# A nanobody against plant small nuclear ribonucleoprotein E

The nanobody covered a patch of small nuclear ribonucleoprotein E, from green plants, where a helix lies beside several β-strands. Hydrophobic side chains and exposed backbone made up much of this surface, with charged residues around its rim.

Target sequence: MATRVQKIMTQPINLIFRFLQSKQRILVWLYEQPDSRIEGRIIGFDEYMNLVLDDAEEVSVKRKTRKPLGRILLKGDNITLMQTVKQQ

Starting nanobody: QVQLQESGGGLVQAGGSLRLSCAVSGSVSGIIQVDWYRQAPGKQRELVASLFGRSSTNYADSVKGRFTITRDNAKNTVYLQMNSLKPEDTAVYYCHALKISPGDPRRVNDYWGQGTQVTVSS

Structure prediction before any mutation:
């Protein structure tokens, strides 16, 4: 098991599907890119944790900037961590 | 370009069954997800079932155990088997697909069918 990339948190598929239904925004931390996050609403996912995000933004933590990305596919092998975004 | 055509809707008595079909045509390479949505009169469109990747499926709580989404890759068709139908299932049912953009593998486009009416009478 020496090289297994840490999967994102152990969330059941049902829970991710509920985020899709509720249009909950999530913040995604990227593998080996500590200064960059992707934020968006999940509108699709697969068994490999590839995500389709809508209204996505690239967030630079260091520069404190946001870049709109629109609707994107985020490959699961780039994901370190997912967390919900607090509502305003 | 992708075209989605639903069929199989109709009038059915409560407790009955229908099978909806969504025929997918056009440039189908790069489709990563096919869903069924429904919209009842005066309500917002809601997700009913999703088919992701090869065989990952998910369902709304209101239909879980009664509806089944399946795919026939040879026919490029996705089905929604609806059993134990209730009047509350009355709605227009829409097929929806997500496809990776050919020019940018990070971007995704969505496509909608025209819808098929399902009416469940008591």
């Amino acid at each position: 098991m020496a090289t297994r990339v840490q999967k994102i948190m152990t969330q059941p598929i049902n829970l991710i599907f509920r985020f899709l239904q509720s249009k909950q925004r999530i913040l995604v931390w990227l593998y080996e890119q500590p200064d960059s996050r992707i934020e968006g609403r999940i509108i699709g996912f697969d068994e490999y944790m590839n995500l389709v995000l809508d209204d996505a933004e690239e967030v630079s933590v260091k520069r404190k900037t946001r870049k709109p990305l629109g609707r994107i596919l985020l490959k699961g092998d780039n994901i370190t961590l997912m967390q919900t975004v607090k509502q305003q | 370009q992708v075209q989605l055509q639903e069929s199989g809707g109709g009038l059915v008595q409560a407790g009955g069954s229908l099978r909806l079909s969504c025929a997918v045509s056009g440039s189908v390479s790069g489709i990563i997800q096919v869903d069924w949505y429904r919209q009842a009169p005066g309500k917002q469109r809601e997700l009913v079932a999703s088919l992701f990747g090869r065989s990952s499926t998910n369902y709304a709580d209101s239909v879980k155990g009664r509806f089944t989404i399946t795919r026939d890759n040879a026919k490029n068709t996705v089905y929604l088997q609806m059993n134990s139908l209730k009047p509350e299932d009355t709605a227009v049912y829409y097929c929806h697909a997500l496809k990776i953009s050919p020019g940018d593998p990070r971007r995704v486009n969505d496509y909608w069918g025209q819808g098929t009416q399902v009416t469940v009478s008591s």

Numbering runs sequentially along each chain, without an antibody scheme. All structures here were computer models, and every effect on binding was predicted by evaluating them, with nothing measured.

At the start, the binder's CDR2 lay across target residues G44 to E47, and its framework L47 rested on F17 and L20 of the target helix. Binder Q33, in CDR1, hydrogen-bonded to the backbone of target I43. CDR3 covered target I43 and V52 and ran alongside the strand from R71 to L73. Each mutant was made from, and compared with, the best design so far, which I call the template.

## CDR2 and CDR3 on the target's strands

The mutant F52->D/N58->Y/R106->V came out behind the starting design in the prediction, with no reliable pose. In CDR2, F52 had covered target G44, F45 and D46, while N58 had touched target F17 and F45. An aspartate in place of the ring would remove hydrophobic surface and bring negative charge near target D46. That is a plausible cost, though the other swaps may have contributed.

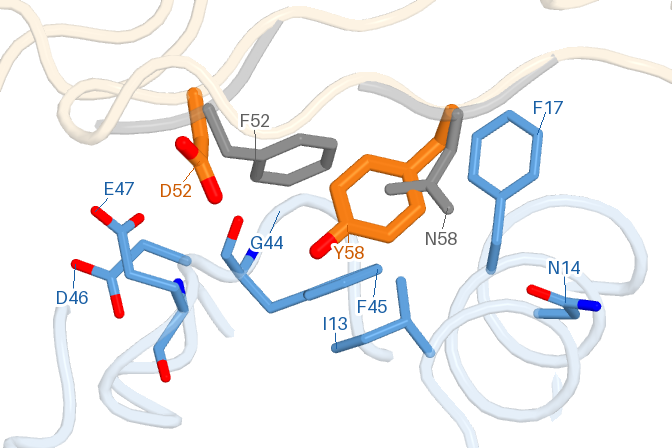
N58->Y and F52->D overlaid on the template's pose near target F17, G44, F45 and D46, with old side chains gray, new ones orange and target residues blue. These views use one predicted model apiece and draw its polar contacts as dashes; the description keeps to bonds found in a majority of the models.

L98->D/V108->T, both in CDR3, also fell behind in the prediction and could not be placed with confidence. Binder L98 had sat against target I43 and V52, and binder V108 against target V52, R71 and L73. I would infer that polar groups suited this greasy patch poorly, since burying them means giving up water.

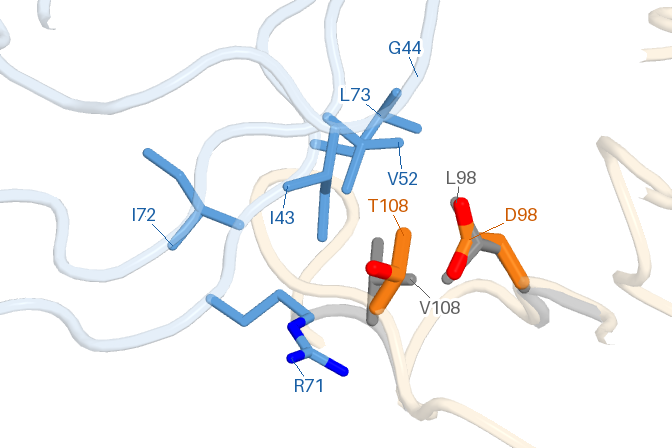
V108->T and L98->D overlaid on the template's pose, with target I43, V52, R71 and L73.

With F52->W/S56->D, the prediction put the mutant behind, and its pose was uncertain. Binder S56 had hydrogen-bonded to target E47, which an aspartate would tend to repel. Tryptophan may also have been too bulky for the place F52 occupied over target G44 to D46.

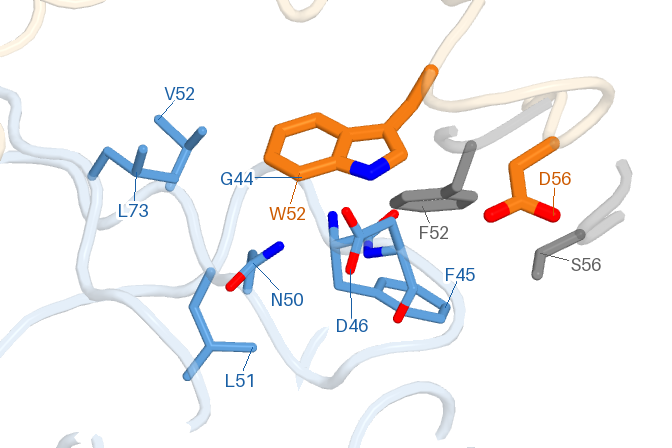
F52->W and S56->D, shown with target G44, F45, D46 and V52.

S56->F/S101->V/R106->E came out far ahead in the prediction and became the template. Binder F56 traded the serine's hydrogen bond for packing against target I13, F45, D46 and E47. In CDR3, V101 made no lasting contact, and E106 kept the arginine's backbone pairing with target L73. Framework R45 also gained a backbone hydrogen bond to target K23. The new hydrophobic contact at 56 is the most visible explanation, although that swap was never tested alone.

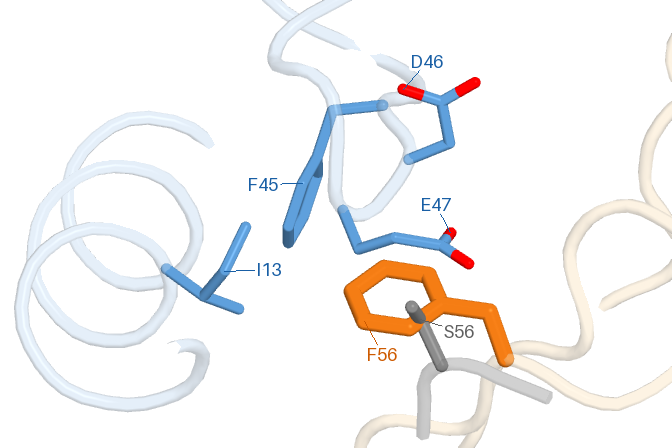
S56->F beside target I13, F45, D46 and E47.

## Around target F45 and R71

F56->I/Y59->W/R107->T landed far behind this template in the prediction. Binder I56 reached only target I13, and T107 lost the arginine's hydrogen bond to the backbone of target L69. W59, like the tyrosine, only grazed the target helix. Binder F52 picked up target F17 and L20 but left D46, and binder N58 came off target F45. A short, branched side chain at 56 may have been unable to span the ring's site.

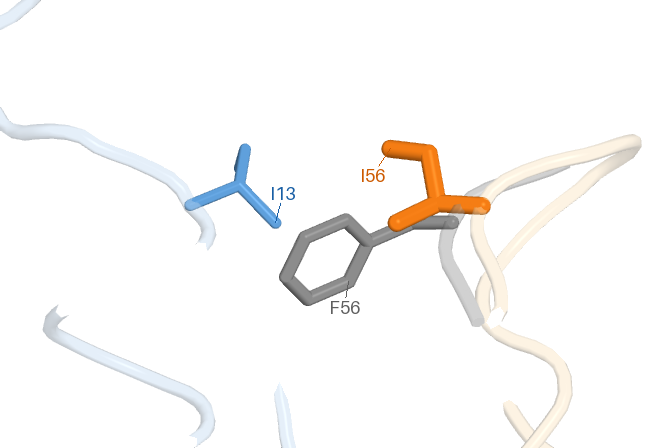
F56->I near target I13, with the old binder overlaid on the new pose.

F52->M/D110->Q was far behind too, and the prediction offered no dependable pose. The swaps removed the binder's ring over target F45 and D46 and its salt bridge from CDR3 to target R71. Flexible methionine may be a poor substitute for a flat ring, but this pair alone could not separate the two changes.

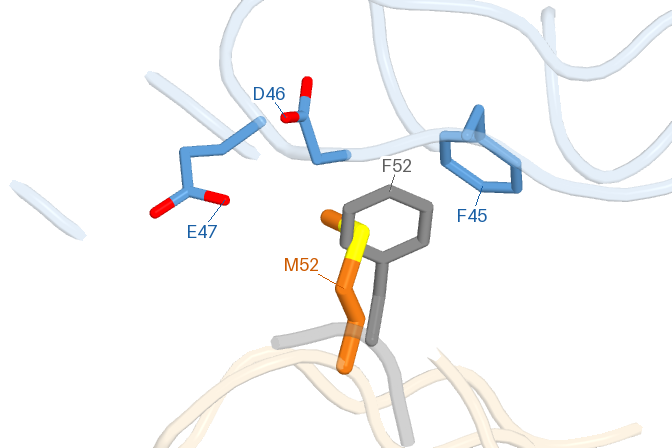
F52->M overlaid on the template's pose, next to target F45, D46 and E47.

The prediction placed F56->K/E106->I behind the template. Binder K56 kept only target F45 and formed no salt bridge with the acidic residues nearby. Binder I106 retained the backbone pairing and added packing on target L73 and K75, while the link from framework R45 to target K23 disappeared. The extra CDR3 packing apparently could not make up for these losses.

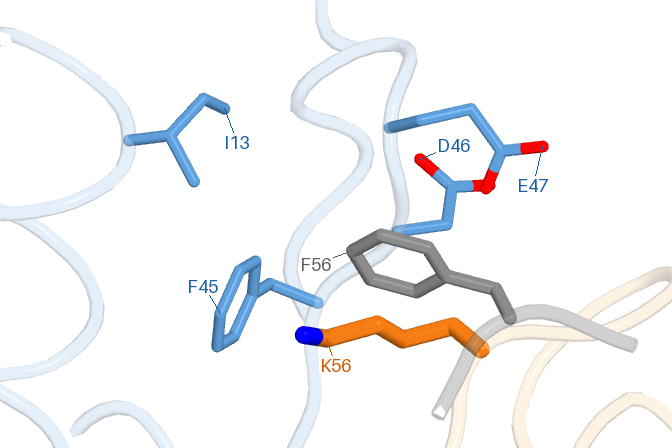
F56->K with target I13, F45, D46 and E47.

F52->Y/L98->G/D110->E came out far behind in the prediction, without a credible pose. Glycine stripped away the binder side chain that had covered target I43 and V52, probably leaving a gap. The other swaps added a hydroxyl near target F45 and D46 and lengthened the acid facing target R71. Even conservative changes like these could have shared in the loss.

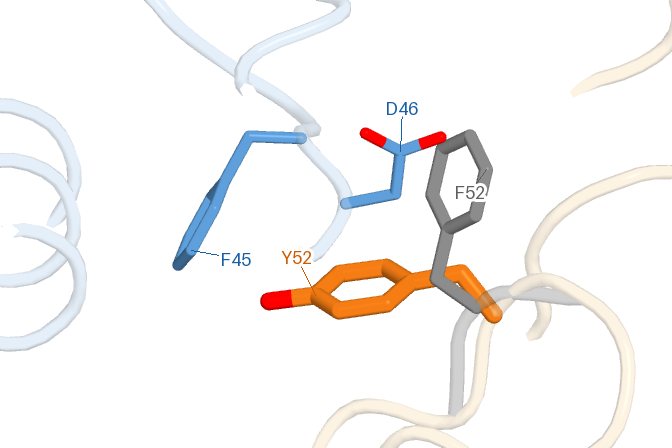
F52->Y overlaid on the template's pose, beside target F45 and D46.

D104->R/D110->Q moved ahead in the prediction and was carried forward. Binder Q110 still lay against target R71, though without the salt bridge, and neither residue at binder position 104 held a steady contact. Elsewhere, binder F52, P105 and E106 gained packing on target G44, I72 and L73 respectively, while binder N58 left target F45. The loop may have settled differently, but the contacts do not clearly explain the gain. The salt bridge was dispensable here, which makes methionine the likelier culprit in F52->M/D110->Q.

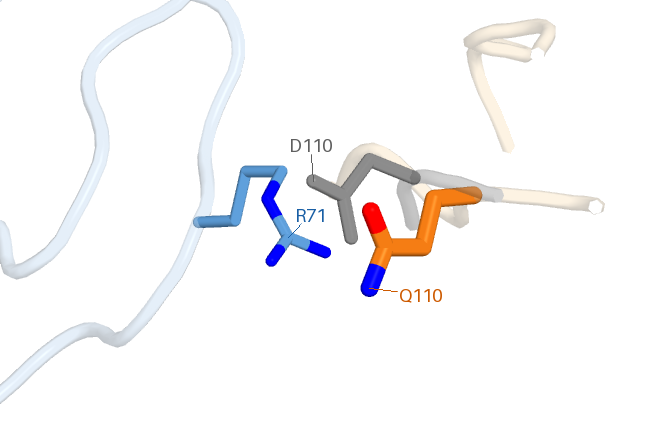
D110->Q next to target R71.

## From target I43 to the L73 strand edge

Q33->L/E106->Y came out behind the new template in the prediction. Leucine could not make the hydrogen bond from binder Q33 to the backbone of target I43, and it only brushed I43 and G44. Binder Y106 preserved the backbone pairing with target L73 but lost the glutamate's packing there. Both swaps added hydrophobic surface that seemed to find little to rest on.

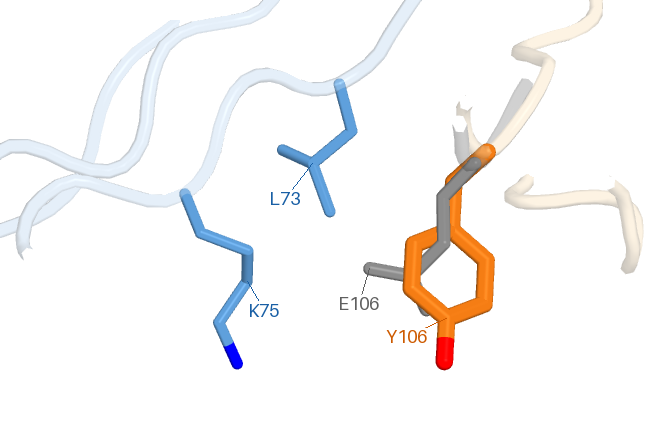
E106->Y near target L73 and K75.

For F56->W/E106->D, the predicted result was far behind, with no trustworthy pose. Binder F56 had fitted against target I13, F45 and E47, and the larger indole may have overfilled that space. Aspartate at 106 would also have less reach toward target L73, so either swap could have mattered.

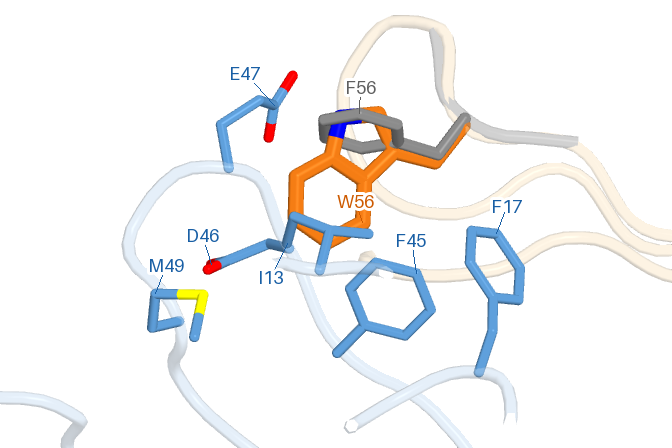
F56->W overlaid on the template's pose, among target I13, F17, F45 and E47.

F56->L/I100->F likewise trailed far behind in the prediction. Yet binder L56 still touched target I13, F45 and E47, and F100 in CDR3 touched target L73 as the isoleucine had. The visible losses were indirect: binder F52 left target G44, and binder V108 left target I72. These hardly account for so large a drop, though touching the same neighbours need not mean fitting them equally well.

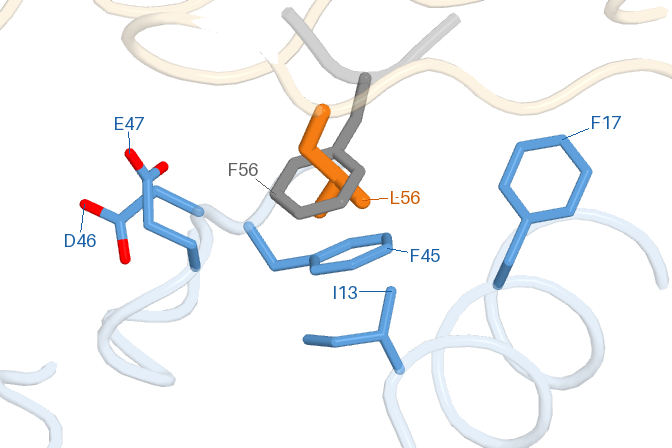
F56->L with target I13, F45, D46 and E47.

I32->V/F52->L/N58->H fell far behind in the prediction. In CDR1, the shorter V32 lost the isoleucine's contacts with target D46 and V52. Binder L52 held only target F45, where the ring had also reached L20 and G44, and binder H58 stayed on target F17. Trimming two hydrophobic side chains probably loosened the middle of the interface.

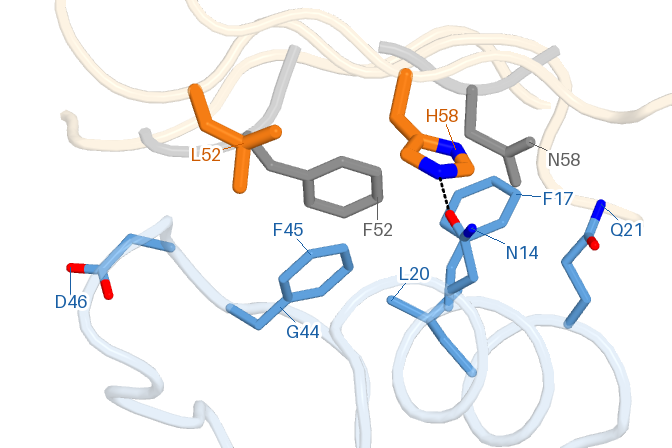
F52->L and N58->H, with target F17, L20, G44 and F45.

N58->G/I100->R/P105->K ended up behind in the prediction. Binder G58 scarcely reached target F17, and K105 lost the proline's contact with target I72. Binder R100 still packed on target L73 but brought its positive charge close to target K75. Binder F56 also slipped off target F45. Repulsion and thinner packing could both have contributed.

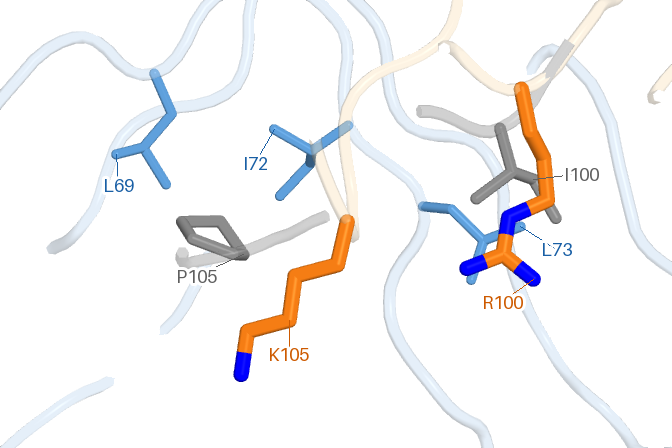
I100->R and P105->K near target L69, I72 and L73.

The prediction left R54->S/L98->F/P105->L far behind, and no convincing pose emerged. In the template, binder R54 had made a backbone hydrogen bond to target E47, L98 had touched target I43, and P105 had touched target I72. A ring may have crowded position 98, and losing the proline may have loosened CDR3. Every replacement of L98 accompanied an uncertain pose, though always alongside other swaps.

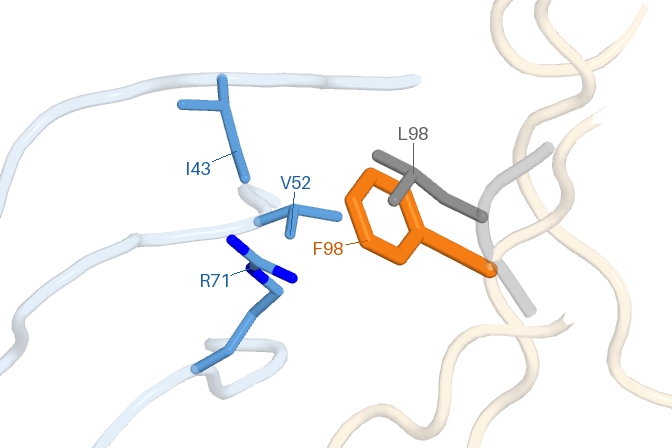
L98->F with target I43, V52 and R71.

G53->A/F56->M/N58->D came out behind in the prediction. Locally, CDR2 looked reasonable: A53 packed on target F45, D46 and E47, M56 lay against target I13, F17 and F45, and D58 hydrogen-bonded to target Q21. However, binder E106 and V108 lost their backbone pairing with target L73 and R71, even as binder Q110 gained a hydrogen bond to R71. I suspect that accommodating the new CDR2 pulled CDR3 out of alignment.

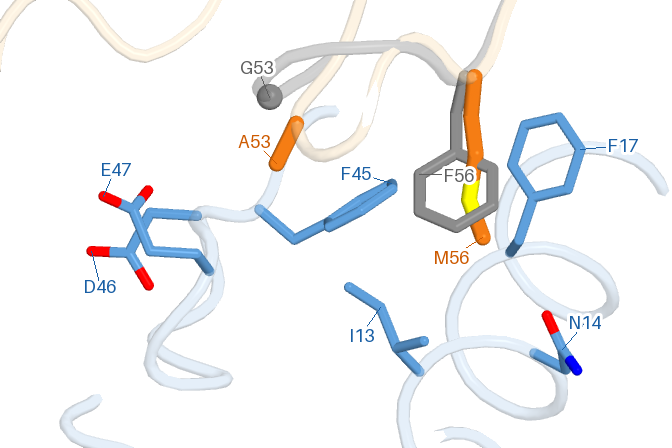
F56->M and G53->A near target I13, F17, F45 and E47, with the old binder overlaid on the new pose.

## CDR3 beside target I72

I100->S/R107->Y pulled ahead in the prediction and became the template. Binder Y107 packed on target I72, which the arginine had by then only skimmed, while S100 gave up the contact with target L73. Binder N58 regained target F45, and binder F52 left target G44. The tyrosine may have supplied useful hydrophobic cover, but the serine could also have helped by letting the loop relax.

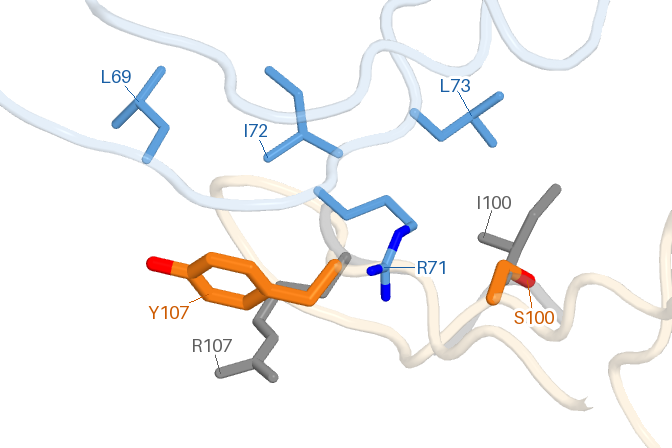
R107->Y and I100->S with target L69, R71, I72 and L73.

Q33->L/Y107->S/Q110->A dropped far behind in the prediction. Leucine again forfeited the hydrogen bond to target I43, and binder S107 lost target I72, although A110 still touched target R71. Binder N58, P105 and E106 also lost packing on target F45, I72 and L73 respectively. Weakening CDR1 and CDR3 together seems to have unsettled their neighbours.

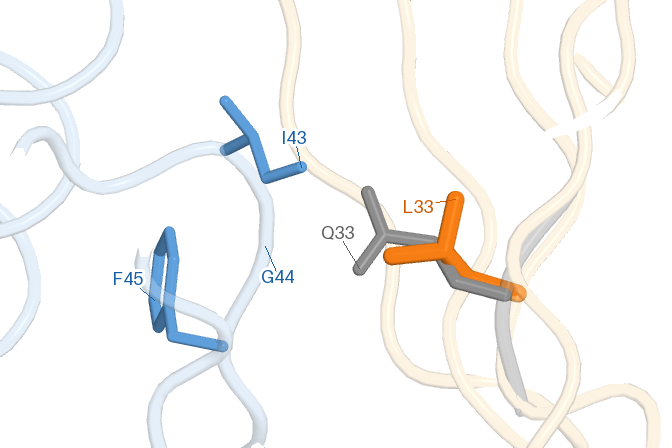
Q33->L beside target I43, G44 and F45.

Y107->R/Q110->D came out about level in the prediction, and the template was retained. These reversions restored the hydrogen bond from binder R107 to the backbone of target L69 and the salt bridge from binder D110 to target R71. Binder I32 and F52 gained packing, while framework R45 and L47 lost their contacts with target K23, F17 and L20. The two arrangements appeared to be comparable alternatives, which cautions against crediting Y107 or Q110 alone for the earlier gains.

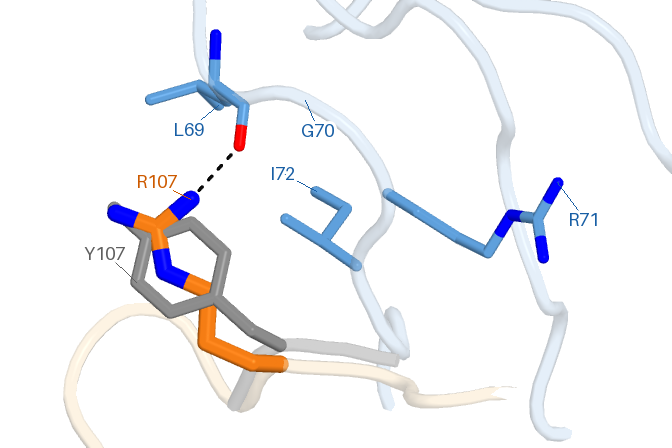
Y107->R near target L69, G70, R71 and I72.

## The interface as a whole

The best design carried S56->F/I100->S/S101->V/D104->R/R106->E/R107->Y/D110->Q. It came out far ahead of the start in the prediction, with a confidently modelled interface.

Final nanobody: QVQLQESGGGLVQAGGSLRLSCAVSGSVSGIIQVDWYRQAPGKQRELVASLFGRSFTNYADSVKGRFTITRDNAKNTVYLQMNSLKPEDTAVYYCHALKSVPGRPEYVNQYWGQGTQVTVSS

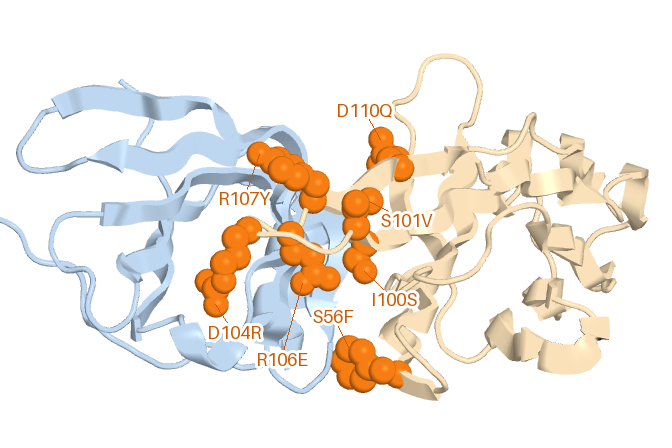
The whole final complex, with the target pale blue, the binder pale orange and side chains that differ from the start as orange spheres.

Although swaps were always tested in groups, the predictions favored a consistent pattern. They preferred phenylalanine at binder positions 52 and 56, covering target F45 and D46, with F56 extending to I13 and E47. Mutants with aliphatic, charged or larger aromatic replacements all fell behind. Binder L47 and N58 completed this side against the target helix.

Over target I43 and V52, the predictions favored modest hydrophobic side chains, L98 and V108, together with Q33 to hydrogen-bond to the I43 backbone. They also favored keeping the backbone of binder residues 106 and 108 paired with target L73 and R71, with glutamate at 106 and proline at 105. Positions 107 and 110 allowed more choice, as tyrosine with glutamine did about as well as arginine with aspartate.

On this computed evidence, a design should avoid acids facing target D46 and E47, extra positive charge beside target K75, and polar groups or gaps over target I43 and V52. It should also avoid CDR2 changes that cost CDR3 its backbone pairing.